Interviewer: The target is a GYD domain-containing protein from a Patescibacteria bacterium: MKGIKDAPAHVEESKKAFAAVGCKMVAHYFVMGEYDAVAIVEAPSDEVLMTHMAGVGARGEIRTTTLRAFPTEEFAEMVKKLP

The starting antibody Fv, numbered sequentially along each chain, is: VH: QVQLVQSGAEVKKPGSSVKVSCKASGGSISGDRISWVRQAPGQGLEWMGWIVPIYGTTNYAQKFQGRVIITADESSNTAYMELNSLKSEDTAVYYCAKGDDDDDDDDDYDRYYAFDIWGQGTMVTVSS VL: DIVLTQTPLSLPVSLGDQASISCRSSQSLLDSDGNTYLHWYLQKPGQSPKLLIYKVSNRHSGVPDRFSGSGSGTDFTLKISRVEAEDLGVYFCSQVKRAFTYTFGAGTKLELK

The predicted pose of the binder on its target:
């Protein structure tokens, strides 16, 4: 049931599952290269997100690599604190 | 269109446990969030906890932490609520409930965090 | 826990009256996504609760336009412009911060004088 033709439907299921735990998938792209897809997710906390991602990984259906992202505005504030 | 059907009424003695089932039809609950809400006779609604069945993620009201166990079985499309160490104060109607998916082109899931779909309720009576 | 206080607890009316029910929270209900997940339910005797209003002011499908919700922050109101017999029952407000726990108000019984 996990063929490439089913991939768009799985995105909608994934959006729903993120919403179920209080997260929001802001963007999703199918990509070419080392990875098959990239998603941008907003979460109320790192703990909420990582609990969800642990559950996703435990099913063994997809592999994920998670990166902590900072919007440009936040990063700009961080660098103002440099000496 | 999902419907939730609960197991039948139960009479229990103090100190025992009860496990109420909530079987869904008309759609999978796997990626949903299923809540349990109870109502003592003549009283208001009291939220007990939720589960997201696909990952088994749960969250419990502080009052029930340590006494309630919410589980789900994806293969039978059924959620369960087990309440342990029953007291007479646990006499209530127990509901399962969920929000419906918003399937228009809006990604907000506006009703997802409300309880749009309710089971019929299960009366649990705790008496000696 | 976020406490929701409903007033009044009992609201006697005549059919055709305007009715107003208040729900006040112990802290702001603004979620981190900018939404407020404050909902209203009606429960008639012997029935499961029924969703009326979600996210403060949005009427659920099939809910008559005589029902309206309003408010922000900590203070919320449900109004019924002209009470009909089918509107009698107990009204509950509820809240959730998406990833966290739900709470309910104690309920307001709308009943005939």
């Amino acid at each position: 049931m996990k063929g490439i033709k089913d991939a768009p439907a799985h995105v909608e299921e994934s959006k729903k599952a993120f919403a179920a735990v209080g997260c929001k998938m802001v963007a999703h792209y199918f990509v070419m290269g080392e990875y098959d897809a990239v998603a941008i997710v907003e979460a109320p906390s790192d703990e909420v997100l990582m609990t969800h991602m642990a559950g996703v990984g435990a099913r063994g259906e997809i592999r994920t690599t998670t990166l902590r992202a900072f919007p440009t505005e936040e990063f700009a504030e961080m660098v103002k604190k440099l000496p | 269109q999902v419907q939730l059907v609960q197991s039948g009424a139960e009479v229990k003695k103090p100190g025992s446990s009860v496990k109420v089932s909530c079987k869904a039809s008309g759609g999978s609950i796997s990626g949903d969030r299923i809540s349990w809400v109870r109502q003592a006779p003549g009283q208001g609604l009291e939220w007990m906890g939720w589960i997201v069945p696909i990952y088994g993620t749960t969250n419990y009201a502080q009052k029930f932490q340590g006494r309630v166990i919410i589980t789900a079985d994806e293969s039978s499309n059924t959620a369960y609520m087990e309440l342990n160490s029953l007291k007479s104060e646990d006499t209530a109607v127990y509901y399962c409930a969920k929000g419906d998916d918003d399937d228009d082109d809006d990604d907000d899931y506006d009703r997802y965090y409300a309880f749009d779909i309710w089971g019929q309720g299960t009366m649990v009576t705790v008496s000696s | 826990d976020i406490v929701l206080t409903q007033t009044p607890l009992s609201l006697p009316v005549s059919l055709g009256d305007q009715a107003s029910i208040s729900c006040r929270s112990s802290q702001s209900l603004l979620d981190s996504d900018g939404n407020t997940y404050l909902h209203w339910y009606l429960q008639k005797p012997g029935q499961s609760p029924k969703l009326l209003i979600y996210k403060v002011s949005n009427r659920h499908s099939g809910v008559p336009d005589r029902f309206s919700g309003s408010g922000s922050g900590t203070d919320f109101t449900l109004k019924i412009s002209r009470v009909e017999a089918e509107d009698l029952g107990v009204y509950f407000c509820s809240q959730v911060k998406r990833a966290f726990t739900y709470t309910f108000g104690a309920g307001t019984k709308l009943e005939l004088k």

Designer: Every structure and binding outcome here is a computed prediction, with no measurement behind it.

Interviewer: What do heavy-chain S to A at position 28 and light-chain R to S at position 98 do to binding?

Designer: They weaken predicted binding. Light-chain R98 lies against target G22 and hydrogen-bonds to its backbone, while heavy-chain S28 only grazes target K16. The variant has no reliable pose. Losing arginine's reach is a plausible cause, but the substitutions aren't separated.

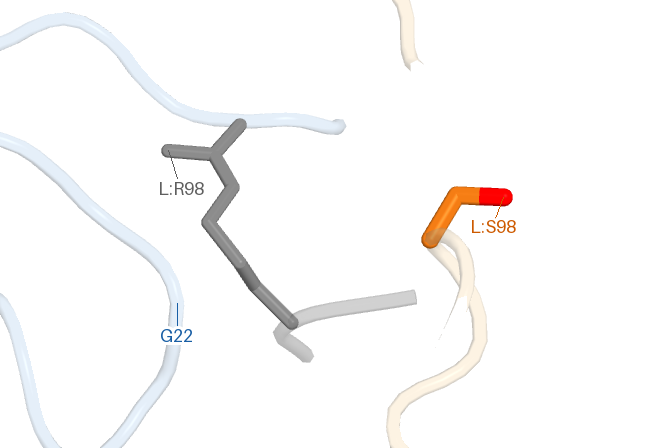
Light-chain R to S at position 98 near target G22, overlaid on the earlier pose, with the old side chain gray, the new orange and the target blue. These views use one predicted model apiece and draw its polar contacts as dashes; the text goes by what most predictions agree on, which may be fewer bonds.

Interviewer: Do light-chain R to E at position 98 and T to I at position 101 weaken binding?

Designer: Yes, in the prediction they do, and no dependable pose emerges. Light-chain T101 has no lasting target contact, so suspicion again falls on losing the arginine.

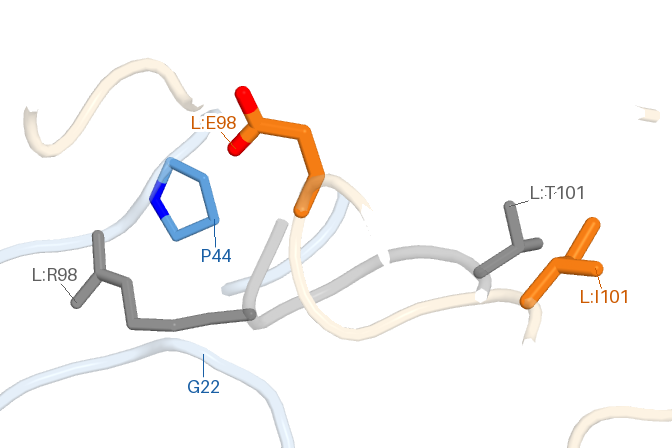
Light-chain R to E at position 98 and T to I at position 101, with target G22 and P44.

Interviewer: Is heavy-chain R to Y at position 33, with Y to H at position 55, better, worse or a tie?

Designer: Far worse, as modelled. In the incumbent, our best design so far, heavy-chain R33 hydrogen-bonds to the backbone of target A20, and heavy-chain Y55 rests on target H52, G55, V56 and R59. The variant can't be placed reliably, and either substitution could be responsible.

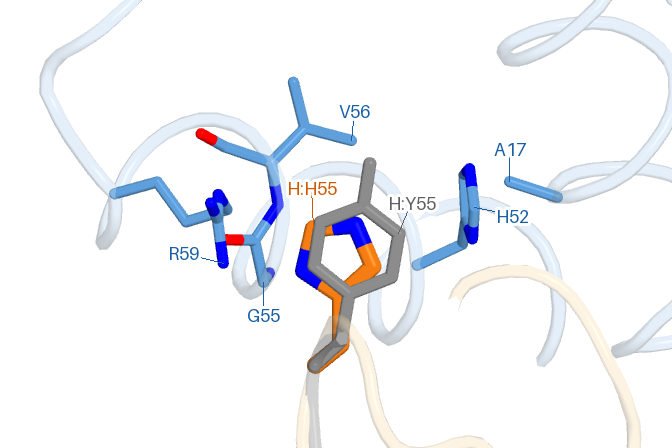
Heavy-chain Y to H at position 55, overlaid on the earlier pose, with target H52, G55, V56 and R59.

Interviewer: What does heavy-chain V to H at position 52 do?

Designer: It greatly weakens predicted binding. This CDR-H2 valine sits against target A20 and V21, a small nonpolar patch. Histidine is probably too bulky or polar there, though no trustworthy pose shows how.

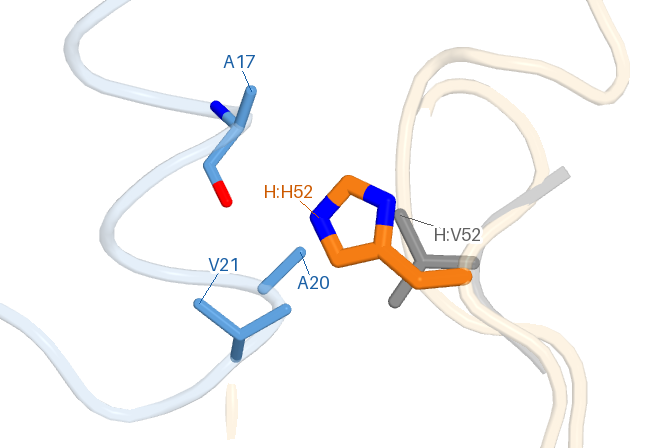
Heavy-chain V to H at position 52, overlaid on the earlier pose, with target A17, A20 and V21.

Interviewer: Does heavy-chain Y to L at position 113 weaken binding?

Designer: Yes, it is expected to. This CDR-H3 tyrosine touches target A19 and hydrogen-bonds to its backbone. Leucine's side chain cannot form such a bond, which may explain why the pose becomes uncertain.

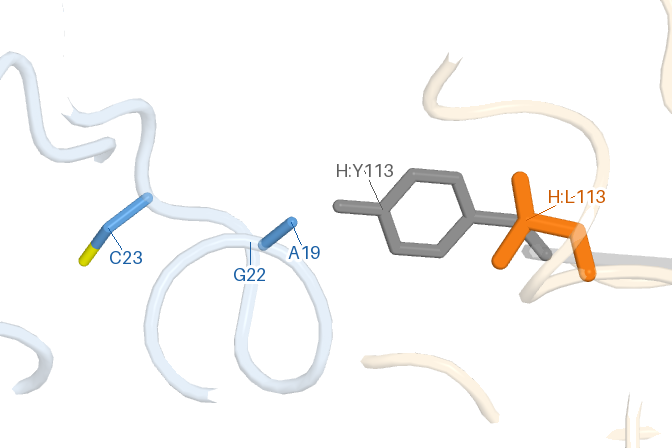
Heavy-chain Y to L at position 113, with target A19, G22 and C23.

Interviewer: Better, worse or tie for heavy-chain S to T at position 28?

Designer: A predicted tie. Serine merely brushes target K16 and threonine makes no steady contact, suggesting a peripheral position. The starting design remains the incumbent.

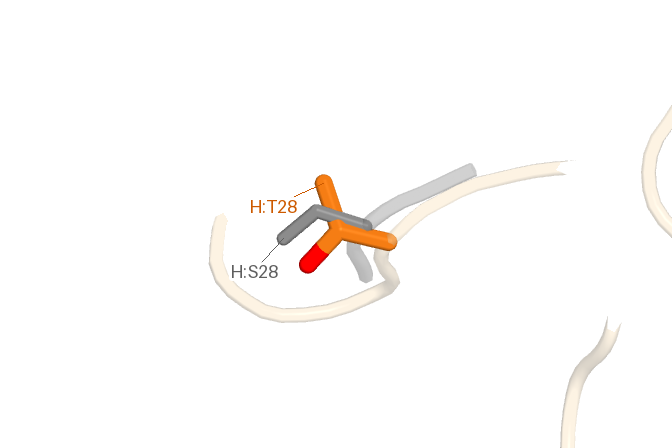
Heavy-chain S to T at position 28, with no target residue near enough to draw.

Interviewer: What happens with heavy-chain Y to E at position 55 and Y to H at position 113?

Designer: Computed binding falls sharply, leaving no reliable pose. One tyrosine lies along the target helix from H52 to R59, and the other bonds to target A19. Disturbing both sites may be too much, but their shares are unknown.

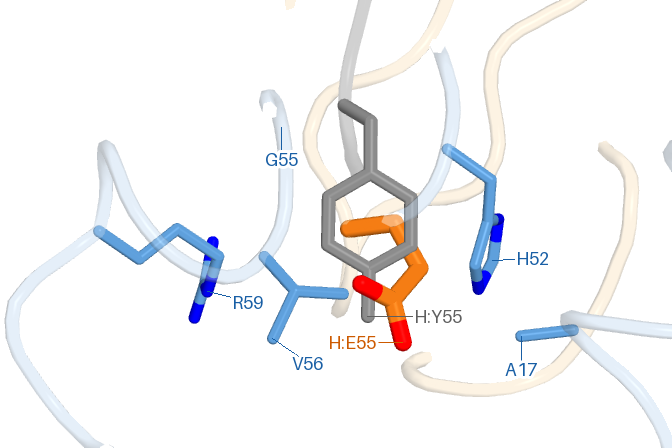
Heavy-chain Y to E at position 55, with target H52, G55, V56 and R59.

Interviewer: Does light-chain R to E at position 98 weaken binding by itself?

Designer: Yes, predicted binding drops, and the pose is again unsettled. Arginine can donate a hydrogen bond to the backbone oxygen of target G22, whereas glutamate cannot and serine is probably too short. That reading fits the earlier variants at this position too.

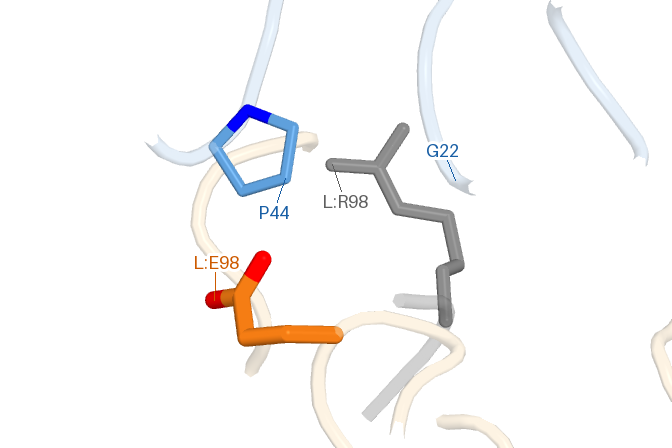
Light-chain R to E at position 98, overlaid on the earlier pose, with target G22 and P44.

Interviewer: How would you tag heavy-chain Y to S at position 55: better, worse or tie?

Designer: Better in the prediction, so it becomes the incumbent. Serine keeps contact with target H52 and G55, gives up V56 and R59, and adds a hydrogen bond to H52. Elsewhere, packing is lost between heavy-chain Y112 and target A19, light-chain R98 and target G22, and light-chain A99 and target V48. A small, well-placed hydroxyl seems to suit this helix better than broad coverage.

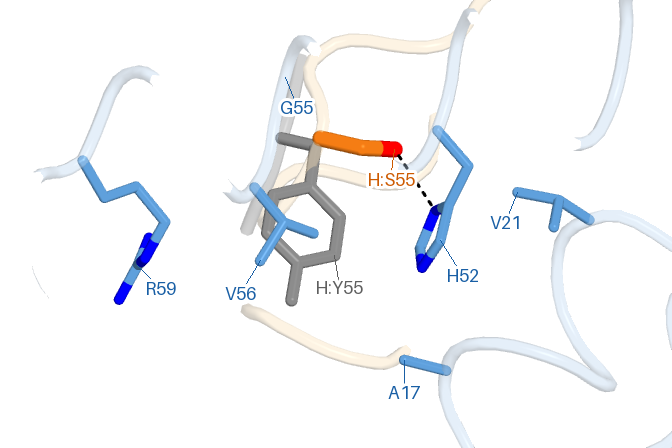
Heavy-chain Y to S at position 55, with target H52, G55, V56 and R59.

Interviewer: What do heavy-chain G to P at position 31 and Y to G at position 109 do?

Designer: They weaken modelled binding. Proline settles against target E13, K16 and A17, where glycine only skimmed the surface. But the incumbent's heavy-chain Y109 hydrogen-bonds to target E12 and leans on K15 and K16, and glycine keeps none of that. The loss probably outweighs any gain.

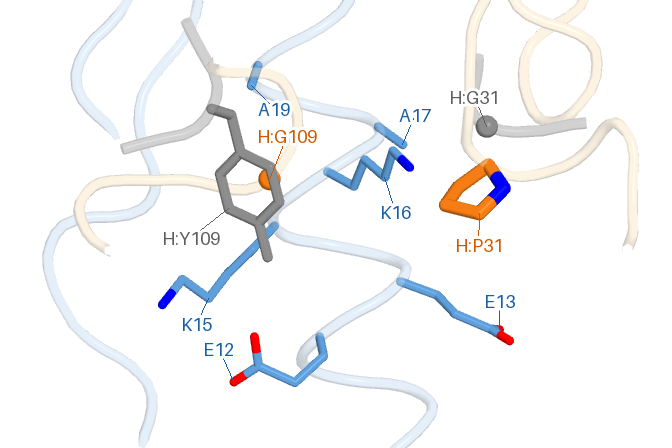
Heavy-chain G to P at position 31 and Y to G at position 109, with target E12, E13, K15, K16 and A17.

Interviewer: Do heavy-chain D to E at position 102 and Y to H at position 112 weaken binding?

Designer: No, they strengthen predicted binding, and both carry forward. In the incumbent, heavy-chain Y112 has no stable contact. Histidine hydrogen-bonds to the backbone of target K16 and nestles against K16, A19 and A20. Light-chain R98 also regains its packing against target G22, and light-chain A99 reaches target P44. Either acid at heavy-chain 102 just grazes target K16, so histidine is the likelier contributor, though it isn't isolated.

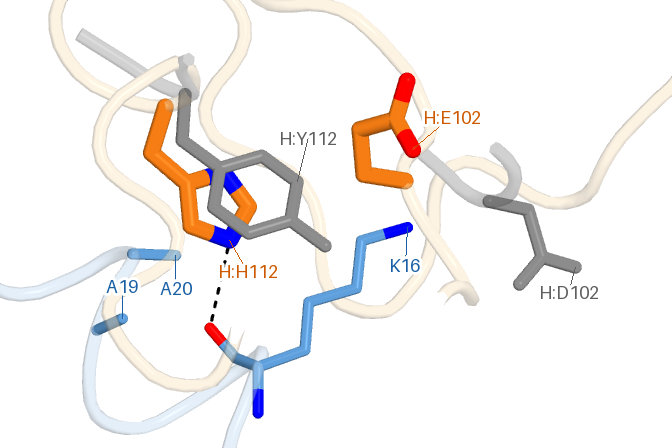
Heavy-chain Y to H at position 112 and D to E at position 102, with target K16, A19 and A20.

Interviewer: Better, worse or tie for heavy-chain I to K at position 54 with E to D at position 102?

Designer: Far worse, by prediction, with no credible pose. Heavy-chain I54 rests against target R59 and hydrogen-bonds to it through its own backbone. Lysine would put a positive charge beside that arginine, so repulsion is plausible, although the reversal at 102 may contribute.

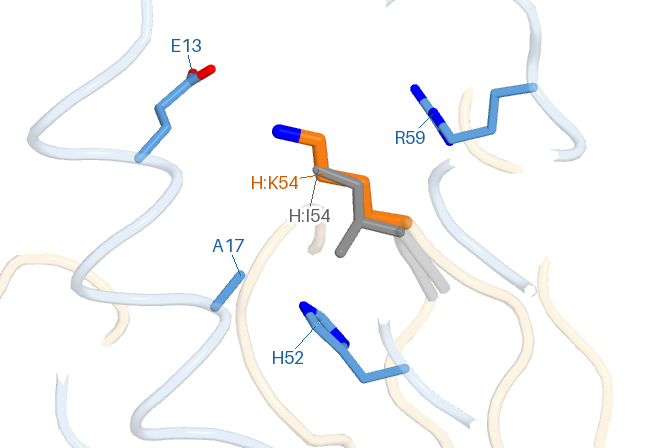
Heavy-chain I to K at position 54, overlaid on the earlier pose, with target E13, A17, H52 and R59.

Interviewer: What do heavy-chain R to Q at position 33 and S to Y at position 55 do?

Designer: They greatly weaken expected binding. Glutamine keeps the bond to target A20's backbone but loses arginine's packing. Tyrosine covers more surface but forfeits the bond to target H52. Meanwhile, heavy-chain W50 replaces heavy-chain V52 against target V21. The earlier preference for serine suggests the reversal hurts, while glutamine's share is unclear.

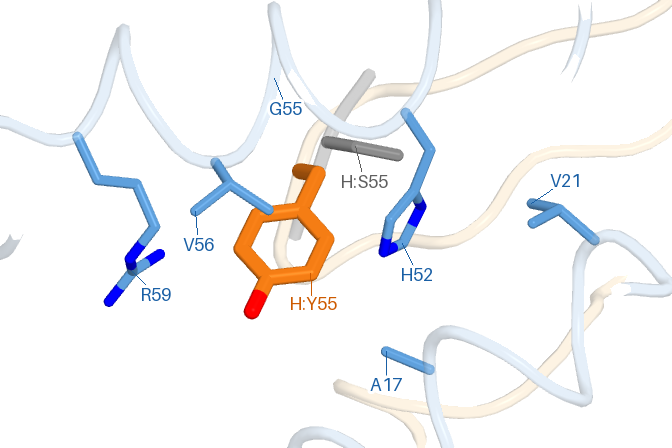
Heavy-chain S to Y at position 55, with target A17, H52, G55, V56 and R59.

Interviewer: Do heavy-chain D to Q at position 32 and light-chain A to Q at position 99 weaken binding?

Designer: Yes, as computed. Heavy-chain D32's salt bridge to target K16 gives way to a faint touch on A20, and light-chain 99 loses target P44 and V48. Heavy-chain I54 also loses its bond to target R59, and heavy-chain Y113 leaves target A19. The missing charge, the added bulk or both may shift the interface.

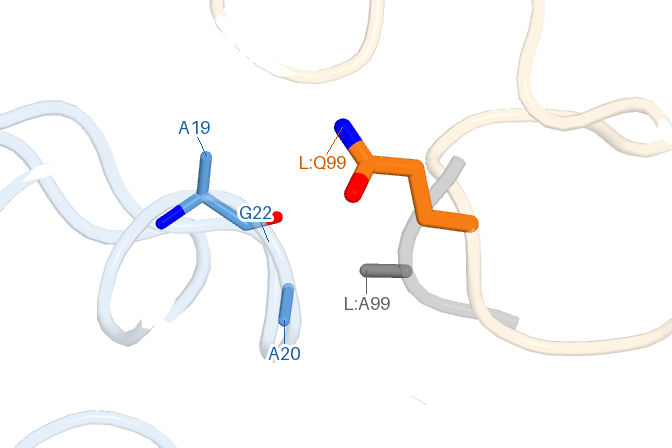
Light-chain A to Q at position 99, with the old binder overlaid on the new pose, and target A19, A20 and G22.

Interviewer: Is heavy-chain Y to K at position 109 better, worse or a tie?

Designer: Far worse in predicted binding. Tyrosine bonds to target E12 and lies across K15, K16 and A19, while lysine holds no steady contact. Light-chain packing on target G22 and P44 goes too, and a new salt bridge from heavy-chain D106 to target K15 doesn't compensate. Together with the glycine variant, this suggests the site needs tyrosine's ring and hydroxyl.

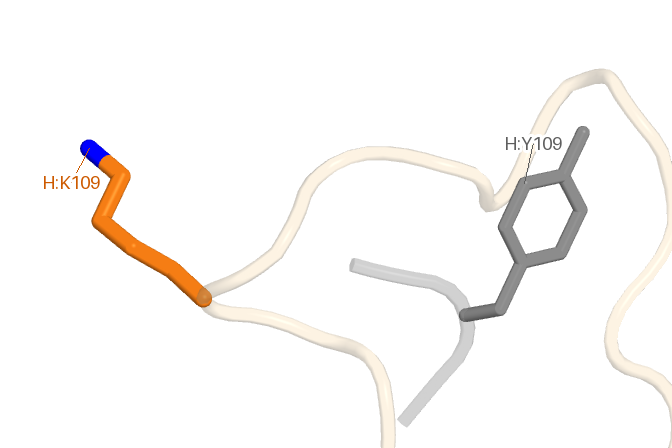
Heavy-chain Y to K at position 109, with the old binder overlaid on the new pose and no target residue near enough to draw.

Interviewer: What does heavy-chain G to F at position 31 do?

Designer: It strengthens predicted binding and is kept. Glycine scarcely reaches the target, whereas phenylalanine presses against target E13, K16 and A17, although light-chain A99 loses target P44. The ring probably covers the alanine and the nonpolar stems of the charged residues. Proline reached the same patch, but that variant also lacked heavy-chain Y109.

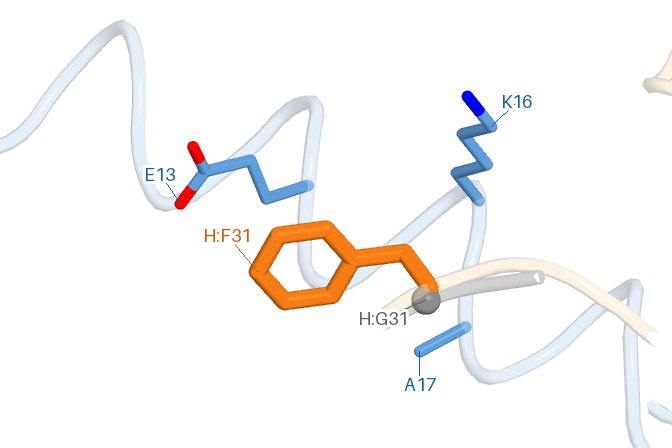
Heavy-chain G to F at position 31, with target E13, K16 and A17.

Interviewer: Which design is best overall?

Designer: The one carrying heavy-chain F31, S55, E102 and H112, which has a confidently modelled interface and is predicted to bind far better than the start: VH: QVQLVQSGAEVKKPGSSVKVSCKASGGSISFDRISWVRQAPGQGLEWMGWIVPISGTTNYAQKFQGRVIITADESSNTAYMELNSLKSEDTAVYYCAKGDDEDDDDDDYDRHYAFDIWGQGTMVTVSS VL: DIVLTQTPLSLPVSLGDQASISCRSSQSLLDSDGNTYLHWYLQKPGQSPKLLIYKVSNRHSGVPDRFSGSGSGTDFTLKISRVEAEDLGVYFCSQVKRAFTYTFGAGTKLELK

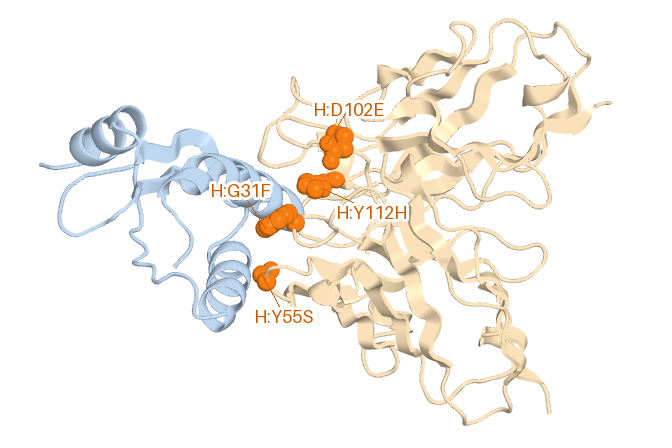
The whole final complex, with the target pale blue, the binder pale orange and side chains that differ from the start as orange spheres.

Interviewer: What does this target want from a binder?

Designer: The predictions favor rings and hydrogen bonds along the target helix from E12 to V21. Heavy-chain F31 and Y109 cover its side chains, while heavy-chain R33, H112 and Y113 bond to its backbone. Acidic heavy-chain D32 and D101 pair with target K16, and compact, nonpolar heavy-chain V52 fits against target A20 and V21.

On the other helix, they favor small, polar heavy-chain S55 beside target H52 and nonpolar heavy-chain I54 against target R59. Light-chain A99 and F100 meet target V48, and light-chain R98 supplies a long hydrogen-bond donor to the target loop at G22.

They disfavor histidine at heavy-chain 52, lysine at 109, leucine at 113 and an acid at light-chain 98. Positive charge at heavy-chain 54, a neutral residue at heavy-chain 32 and bulk at light-chain 99 also look risky, though those warnings rest on paired substitutions.